Edits to a minibinder against a Paenibacillaceae ATPase

The binder covered a stretch of β-sheet on an ATPase from Paenibacillaceae, along with part of a neighbouring helix. Arginines and other polar side chains were prominent on this surface, with some hydrophobic ones among them. The structures and changes in binding described here were all predicted, not measured.

Target sequence, possibly a single domain: MGSVIAAMETKVTGQTQSAGFQIGVRRTLPITREQAWAYVTSADGIRQWLGEGAELHFEPKYRYRTGSGAEGEVRVVKPQQQLRLTWQKPGWAKPSTIQIRLIENGSGKTTVSFHQENLADATAREAMKQHWEEVLQHMLNHTNNGV

Starting binder, 68 residues: QPPSDTELEDLVLQYPKSPLLRRAYAKAPDVYEDPGYDGPFEPMTPEEAAEVMRRFGFSDDEIAEILQ

The two are predicted to dock like this:
């Protein structure tokens, strides 16, 4: 009786076969795609979502390093629509992949979606979920106050 | 396999003018988890996109409309 019941338990939340642990956090904000992209590519925005000390150029294959020593490579750039890059903290065995999607929702609103995959474990996943929630709140406060 | 929120976002990004996909996306939750998603983050072929749309319950006529 016991072994069959144990085998029926669900897999750990956010774990996948080939992409490690994953997390997606999104929110519809009362801003245009242009405003959302401006935040994502701004110095203030980059400090919040990527980290202090990063100089990020939006070209595929550009490599970056943050002040905390995180490293990565820009993979996809579609202005006002999508950004994909890798991100690896010091000590991690492999990079994660971050994707930012900006989805027009009509009437001056945009859904801003952060997704991150290839995280090593559930602890990393929960930390990144909290980080992306904080980024979305900062983005709302920053852009709602006008430019 | 059940469709994921990540797959829905990929469809919406790839076919941004589809009112069918926009309506489906408007119902998606604000915080999502993608258990079991194993797809690449590259543009889907039309065949791959159609398979995902079938899993979301779109009819063949709706799929043809989206892919046009």
């Amino acid at each position: 009786m016991g072994s069959v019941i144990a085998a029926m338990e669900t897999k750990v939340t956010g774990q996948t076969q080939s992409a490690g642990f994953q997390i997606g956090v999104r929110r519809t904000l009362p801003i245009t795609r242009e405003q959302a992209w401006a935040y994502v590519t701004s110095a203030d925005g980059i400090r919040q979502w990527l980290g202090e000390g990063a100089e990020l150029h939006f070209e595929p294959k550009y490599r970056y390093r943050t002040g905390s020593g995180a490293e990565g490579e820009v993979r996809v750039v579609k202005p006002q629509q999508q950004l994909r890059l890798t991100w690896q903290k010091p000590g991690w065995a492999k990079p994660s992949t971050i994707q930012i999607r900006l989805i027009e929702n009509g009437s001056g609103k945009t859904t801003v979606s952060f997704h991150q995959e290839n995280l090593a474990d559930a602890t990393a996943r929960e930390a990144m979920k909290q980080h992306w929630e904080e980024v979305l709140q900062h983005m709302l406060n920053h852009t709602n106050n006008g430019v | 396999q059940p469709p994921s929120d990540t797959e829905l976002e990929d469809l919406v990004l790839q076919y941004p003018k589809s009112p069918l996909l926009r309506r489906a996306y408007a119902k998606a939750p604000d915080v999502y988890e993608d258990p079991g998603y194993d797809g690449p983050f590259e543009p889907m072929t039309p065949e791959e996109a159609a398979e995902v749309m079938r899993r979301f319950g779109f009819s063949d006529d709706e799929i043809a409309e989206i892919l046009q």

The binder laid two helices against the sheet and paired a short strand with the backbone at target Gly24, with further contacts from the flanking loops. Each variant was made from and compared with the reference, the best design up to that point.

The first variant combined Glu9Met, Tyr32Glu and Phe41Arg. Glu9, in the first helix, had formed salt bridges with target Arg26 and Arg101; Tyr32, in the strand, had lain against Gly24 and Arg26; and Phe41, in the following loop, against Arg84 and Glu117. With these edits, the binder was predicted to bind far worse. No reliable pose emerged, and the loss could not be assigned to one edit.

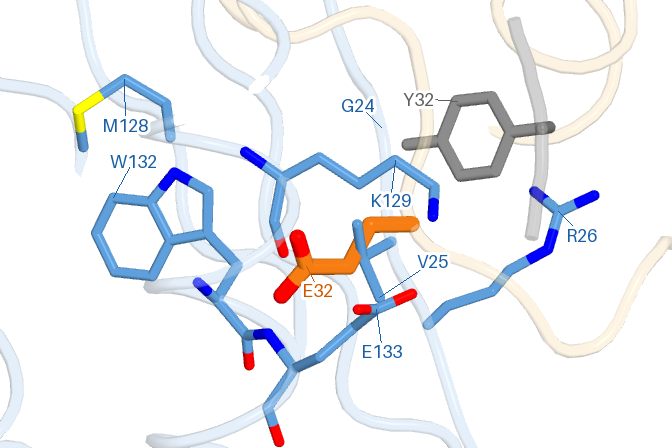
Tyr32Glu overlaid on the earlier pose near target Gly24, Val25 and Arg26, with the old side chain gray, the new one orange and target residues blue. Each close-up shows one of several predicted models, with close polar atoms joined by dashes; the discussion ignores those that don't recur across predictions.

Pro29Val and Glu42Asp changed two loop residues. Pro29 had hydrogen-bonded through its backbone to target Arg26, while Glu42 only grazed Arg84. In the prediction, this form performed far worse than the reference. Its placement was uncertain; proline may have held the loop in shape for Arg26.

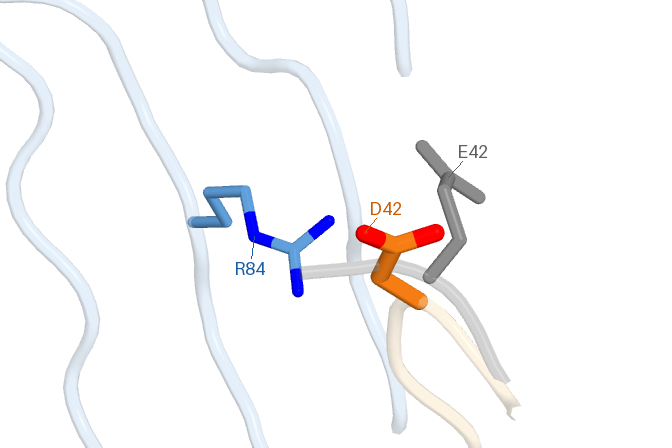
Glu42Asp overlaid on the earlier pose beside target Arg84.

Pro29Asp replaced the same proline, together with Asp34Gln just past the strand, where the aspartate had brushed target Gln22 and His115. The predicted result was a large impairment. No dependable pose was found, so a possible attraction to Arg26 evidently did not make up for what the pair removed.

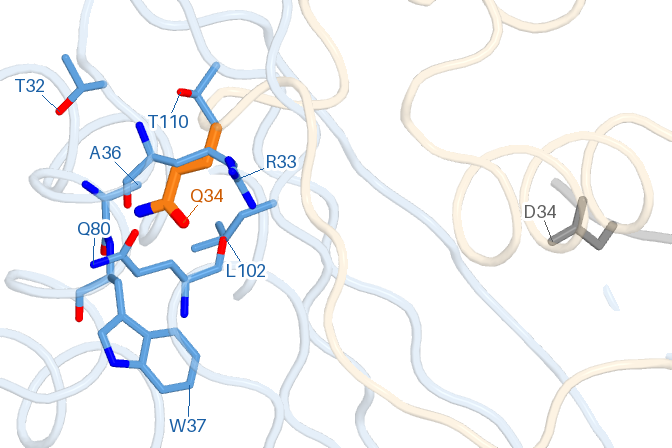
Asp34Gln overlaid on the earlier pose, with target Arg33, Trp37 and Gln80 among the residues drawn.

Glu33Val, Asp34Val and Glu42Val removed three acids. Glu33, in the strand, had touched target Thr13 and formed a salt bridge with Arg125; the other two made only glancing contact. Swapping in the valines gave a weaker predicted binder. Its position was unresolved, but losing negative charge beside a basic surface was a plausible cost.

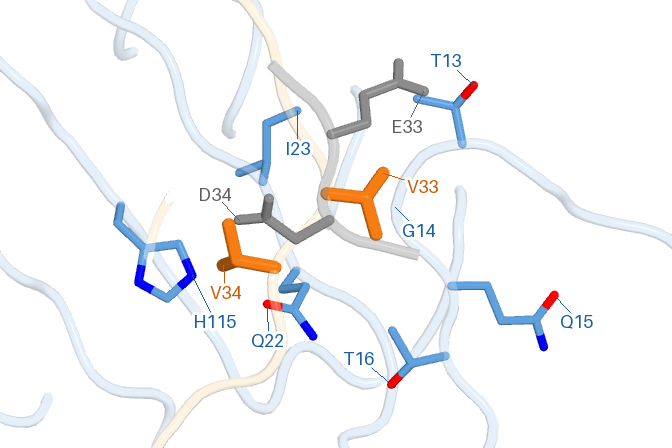
Glu33Val and Asp34Val with target Thr13, Gln22, Ile23 and His115.

Glu9Ala, Leu13Trp and Pro29Gly came next. Besides its salt bridges, Glu9 had hydrogen-bonded to target Ser113, and both it and Leu13 rested on Arg101 and Ile103; Pro29 met Arg26. The computed verdict was strongly detrimental. Without a trustworthy pose, lost charge, added bulk and a looser loop all remained possible causes.

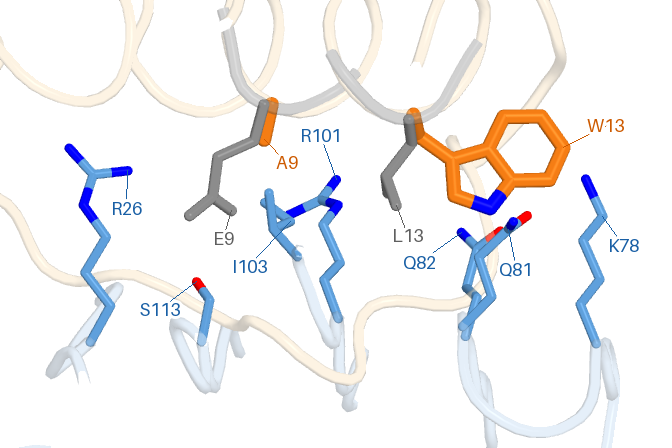
Glu9Ala and Leu13Trp overlaid on the earlier pose near target Arg26, Arg101, Ile103 and Ser113.

Glu7Gln altered a first-helix residue with no lasting target contact, and Glu42Arg reversed the charge that grazed target Arg84. The binder was expected to bind about as well as before. Neither new side chain engaged the target consistently, suggesting that both lay outside the working interface. The starting design remained the reference.

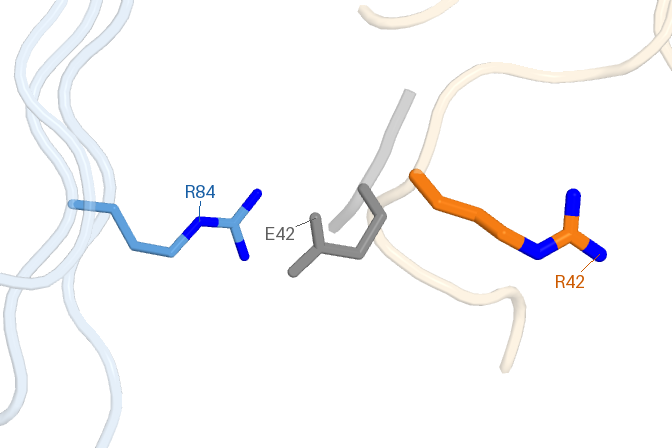
Glu42Arg with target Arg84.

Tyr25Val shrank a second-helix residue that had rested on target Arg26, Ile103 and Thr111. This form was predicted to perform better and became the reference. Valine kept Ile103 and Thr111 but left Arg26. Binder Val12 now reached Ile103, and the backbone of binder Thr6 hydrogen-bonded to Arg101, so the smaller residue may have let the first helix settle more closely.

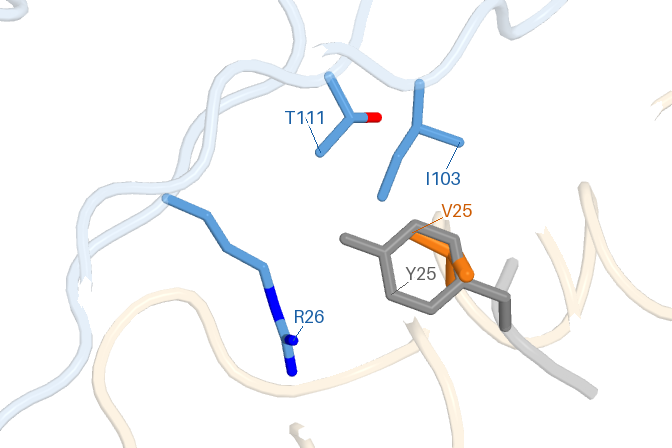
Tyr25Val with target Arg26, Ile103 and Thr111.

Val25Tyr restored the ring at the position touching target Ile103 and Thr111, and was paired with Tyr32Glu. In this reference, Tyr32 had paired with Gly24, lain against Arg26 and His115, and hydrogen-bonded to Ser113. The prediction pointed to a severe impairment. There was no credible pose, and the reversion alone seemed unlikely to explain so large a drop.

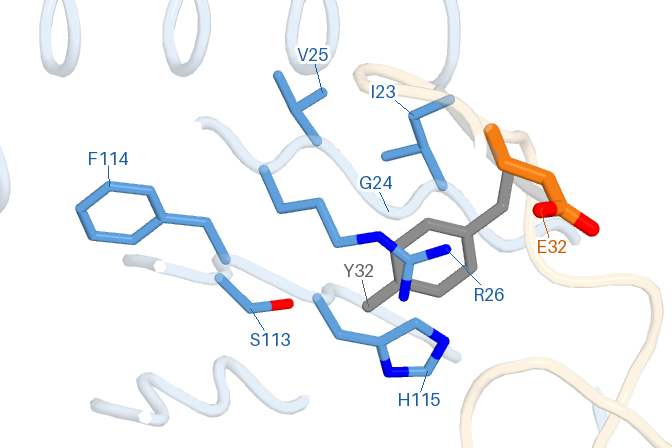
Tyr32Glu overlaid on the earlier pose near target Gly24, Arg26, Ser113 and His115.

Tyr32Glu was then made alone, removing the ring from target Gly24, Arg26, Ser113 and His115. The binder ended up far weaker in the prediction. It again lacked a reliable pose, and this time the edit was isolated. Glycine leaves room above a sheet for a large neighbour, and in this background the strand probably depended on tyrosine to fill it.

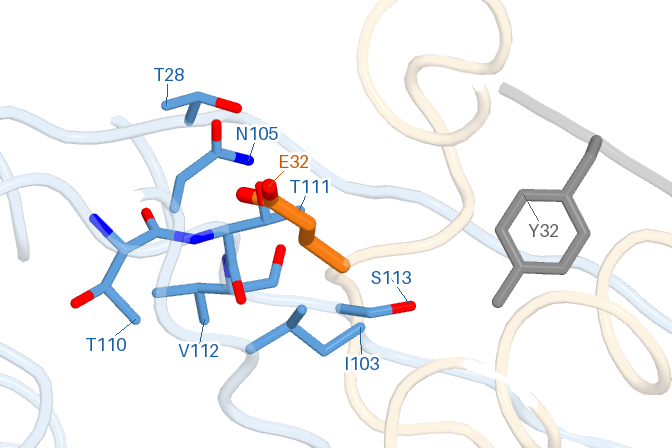
Tyr32Glu overlaid on the earlier pose, with target Ile103, Thr111 and Ser113 among the residues drawn.

Asp30Tyr, Tyr32Glu and Tyr37Phe changed the strand and both flanking loops. Asp30 had paired backbone to backbone with target Arg26, Tyr32 had covered Gly24, and Tyr37 had leaned on His115. The edits were computed to be highly detrimental. No convincing pose appeared; Tyr32Glu could account for that, leaving the other two edits unjudged.

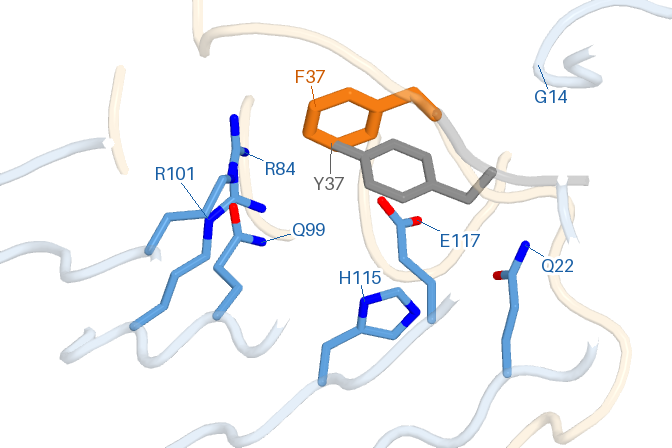
Tyr37Phe overlaid on the earlier pose near target Gln22, His115 and Glu117.

Asp5Val, Leu13Pro and Pro29Val affected the first helix and the loop before the strand. Asp5 had formed a salt bridge with target Arg26, Leu13 had rested on Arg101 and Ile103, and Pro29 had bonded to Arg26. With these in place, predicted binding was far worse. The complex was unresolved. Proline may have disrupted the helix, although Pro29Val was also suspect.

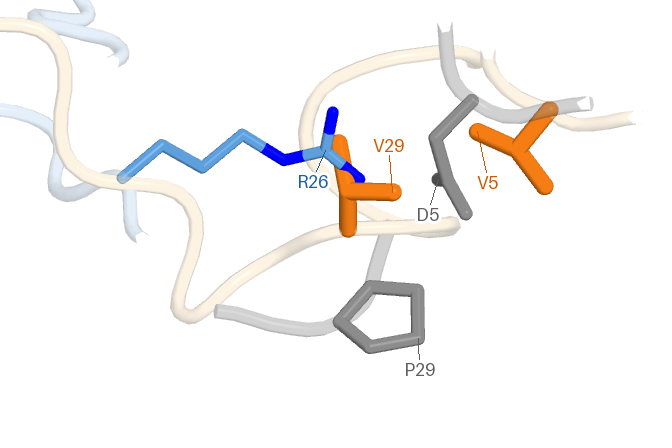
Asp5Val and Pro29Val overlaid on the earlier pose beside target Arg26.

Asp5Asn neutralized the aspartate paired with target Arg26, while Val25Tyr enlarged the residue on Ile103 and Thr111. This form outperformed the reference in the prediction and replaced it. Asn5 made no lasting contact, and binder Glu9 and Tyr32 also let go of Arg26. That arginine instead lay against Tyr25, hydrogen-bonded to the backbones of binder Tyr25, Ala26 and Ala28, and formed a salt bridge with Asp30.

This design differed from the start only by Asp5Asn. Removing the charge plausibly freed Arg26 to settle among the backbone carbonyls at the end of the second helix, an arrangement that tyrosine suited.

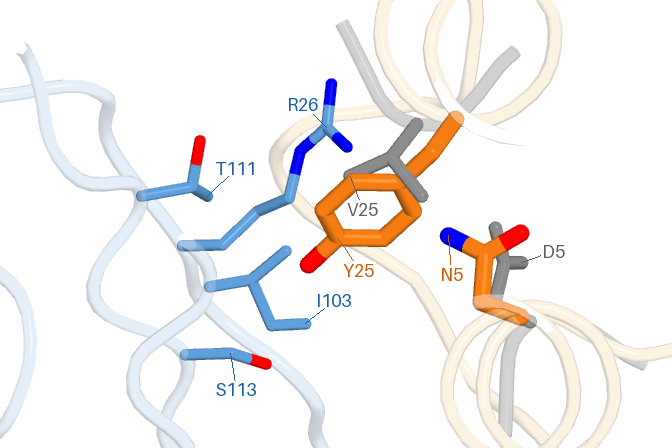
Val25Tyr and Asp5Asn with target Arg26, Ile103, Thr111 and Ser113.

Val12Tyr, Gly36Tyr and Tyr37Gln followed. Binder Val12 had only brushed target Ile103, and Gly36 had skimmed Gln22 and Glu117. Tyr37 had touched Gln15 and bonded through its backbone to Glu117. The predicted effect was a large impairment. Tyr12 did reach Ile103, but Tyr36 and Gln37 made only faint contact, and binder Ala26 lost its bond to Arg26. The loop may have needed glycine's flexibility or the ring at position 37.

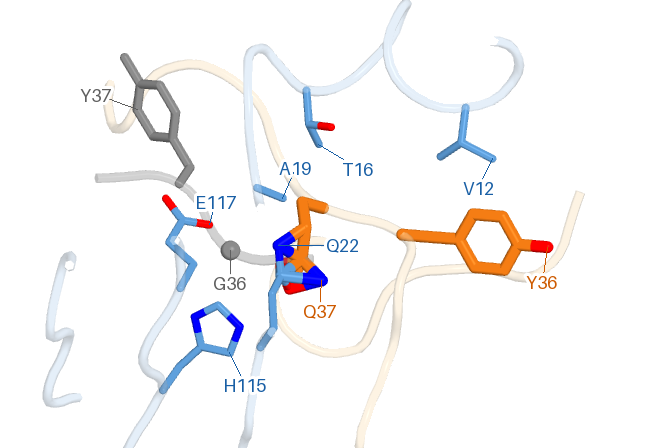
Tyr37Gln and Gly36Tyr near target Gln22, His115 and Glu117, with the old binder overlaid on the new pose.

Tyr32Glu was next combined with Asp38Pro and Phe41Arg. By this stage Tyr32 lay against target Gly24 and His115, Asp38 sat near the like-charged Glu117, and Phe41 only grazed Val76 and Lys78. Swapping in all three gave a stronger predicted binder, which became the reference. The pose shifted, and Glu32 kept only its backbone pairing with Gly24. Arg41 formed a salt bridge with Glu117 despite lying near Arg84, while binder Glu33 gained one with Lys129 despite approaching Glu126.

Removing an acid near Glu117 and supplying a base probably helped, though no edit was isolated. Tyr32Glu had been costly earlier, even alongside Phe41Arg, so its tolerance here apparently depended on the changed surroundings.

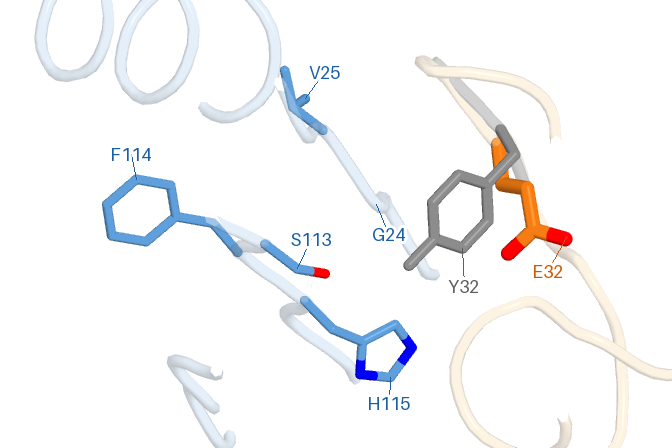
Tyr32Glu with target Gly24, Ser113 and His115.

Ala28Ser added a hydroxyl just after the second helix, where the alanine backbone had hydrogen-bonded to target Arg26. The computed verdict was detrimental. Serine kept that bond, but binder Ala26 lost its own to Arg26, and Thr6 exchanged its bond to Arg101 for simple packing. The hydroxyl may have disturbed the turn that held Arg26.

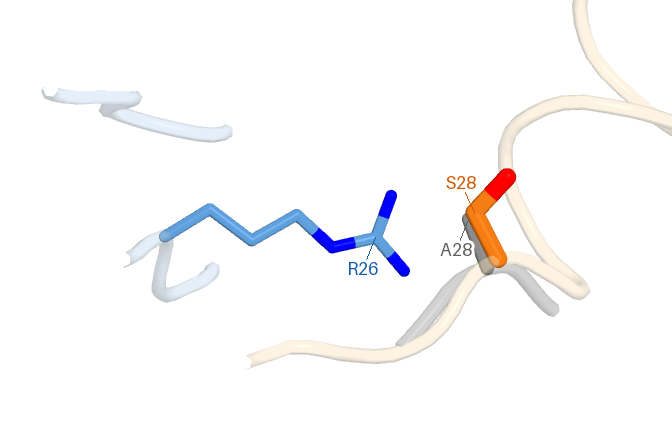
Ala28Ser with target Arg26.

Glu33His and Arg41Lys changed two salt-bridging residues. Glu33 had rested on target Arg125 and paired with Lys129, and Arg41 had paired with Glu117. With both edits, the binder was predicted to bind far worse. His33 touched Ile23, Arg125 and Lys129 and hydrogen-bonded to Arg125, while Lys41 only grazed Arg84. Both salt bridges were gone, which probably outweighed the added packing.

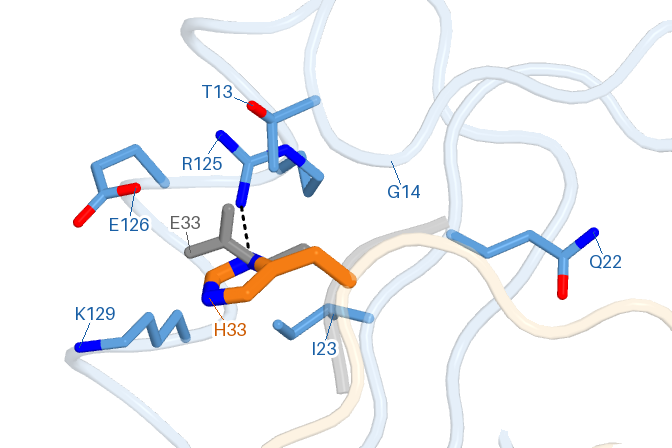
Glu33His with target Ile23, Arg125, Glu126 and Lys129.

Tyr25Leu was also paired with Arg41Lys, replacing the ring on target Arg26, Ile103 and Thr111 and the arginine paired with Glu117. This form performed far worse than the reference in the prediction. Leu25 retained only Ile103, binder Ala26 lost its bond to Arg26, and Lys41 again missed Glu117. The shared edit cast suspicion on lysine, with its shorter reach, but it was never tried alone.

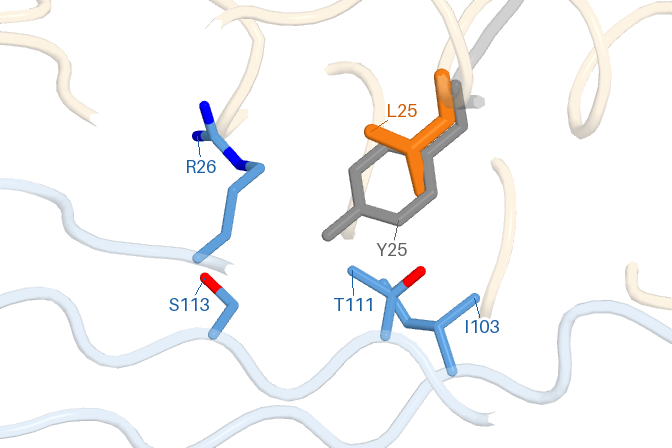
Tyr25Leu with target Arg26, Ile103, Thr111 and Ser113.

The best design overall carried Asp5Asn, Tyr32Glu, Asp38Pro and Phe41Arg. It was predicted to bind far better than the start, with a confidently modelled interface.

Final binder: QPPSNTELEDLVLQYPKSPLLRRAYAKAPDVEEDPGYPGPREPMTPEEAAEVMRRFGFSDDEIAEILQ

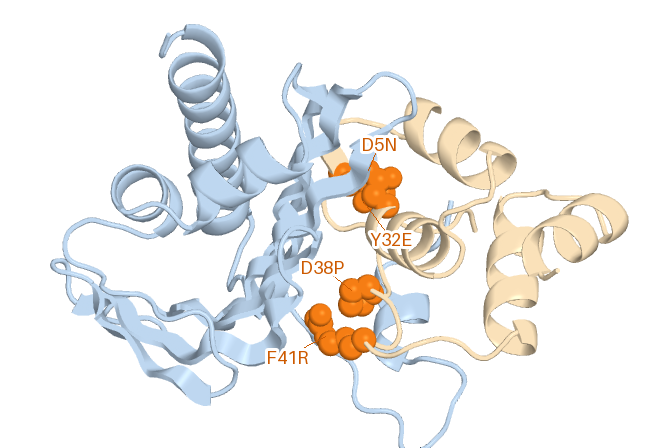
The final complex, with the target pale blue, the binder pale orange and side chains that differ from the start as orange spheres.

The predictions favored a binder that cradled target Arg26 with the backbone of residues 25 to 30, with Tyr25 alongside and Asp30 supplying negative charge. Neutral asparagine was preferred to aspartate at position 5, and alanine to serine at 28. Valine at 25 helped while Asp5 was present. Every variant replacing Pro29 fared badly, though each carried other edits. In the first helix, the modelled interface relied on the acids Glu9 and Asp10 and the hydrophobic Leu13 at target Arg101, with Glu9 also meeting Ile103 and Ser113.

Along the strand, the predictions favored backbone pairing with target Gly24 and Gln22, acids at binder positions 33 and 34 facing Lys129 and Arg125, and arginine at 41 reaching Glu117. They suggested avoiding an acid at 38, lysine at 41, and bulky replacements at 12 and 36, although these were only tested in combinations. Position 32 needed the most care: tyrosine was strongly favored over glutamate in the earlier pose, and glutamate was tolerated only with Asn5, Tyr25, Pro38 and Arg41 all present.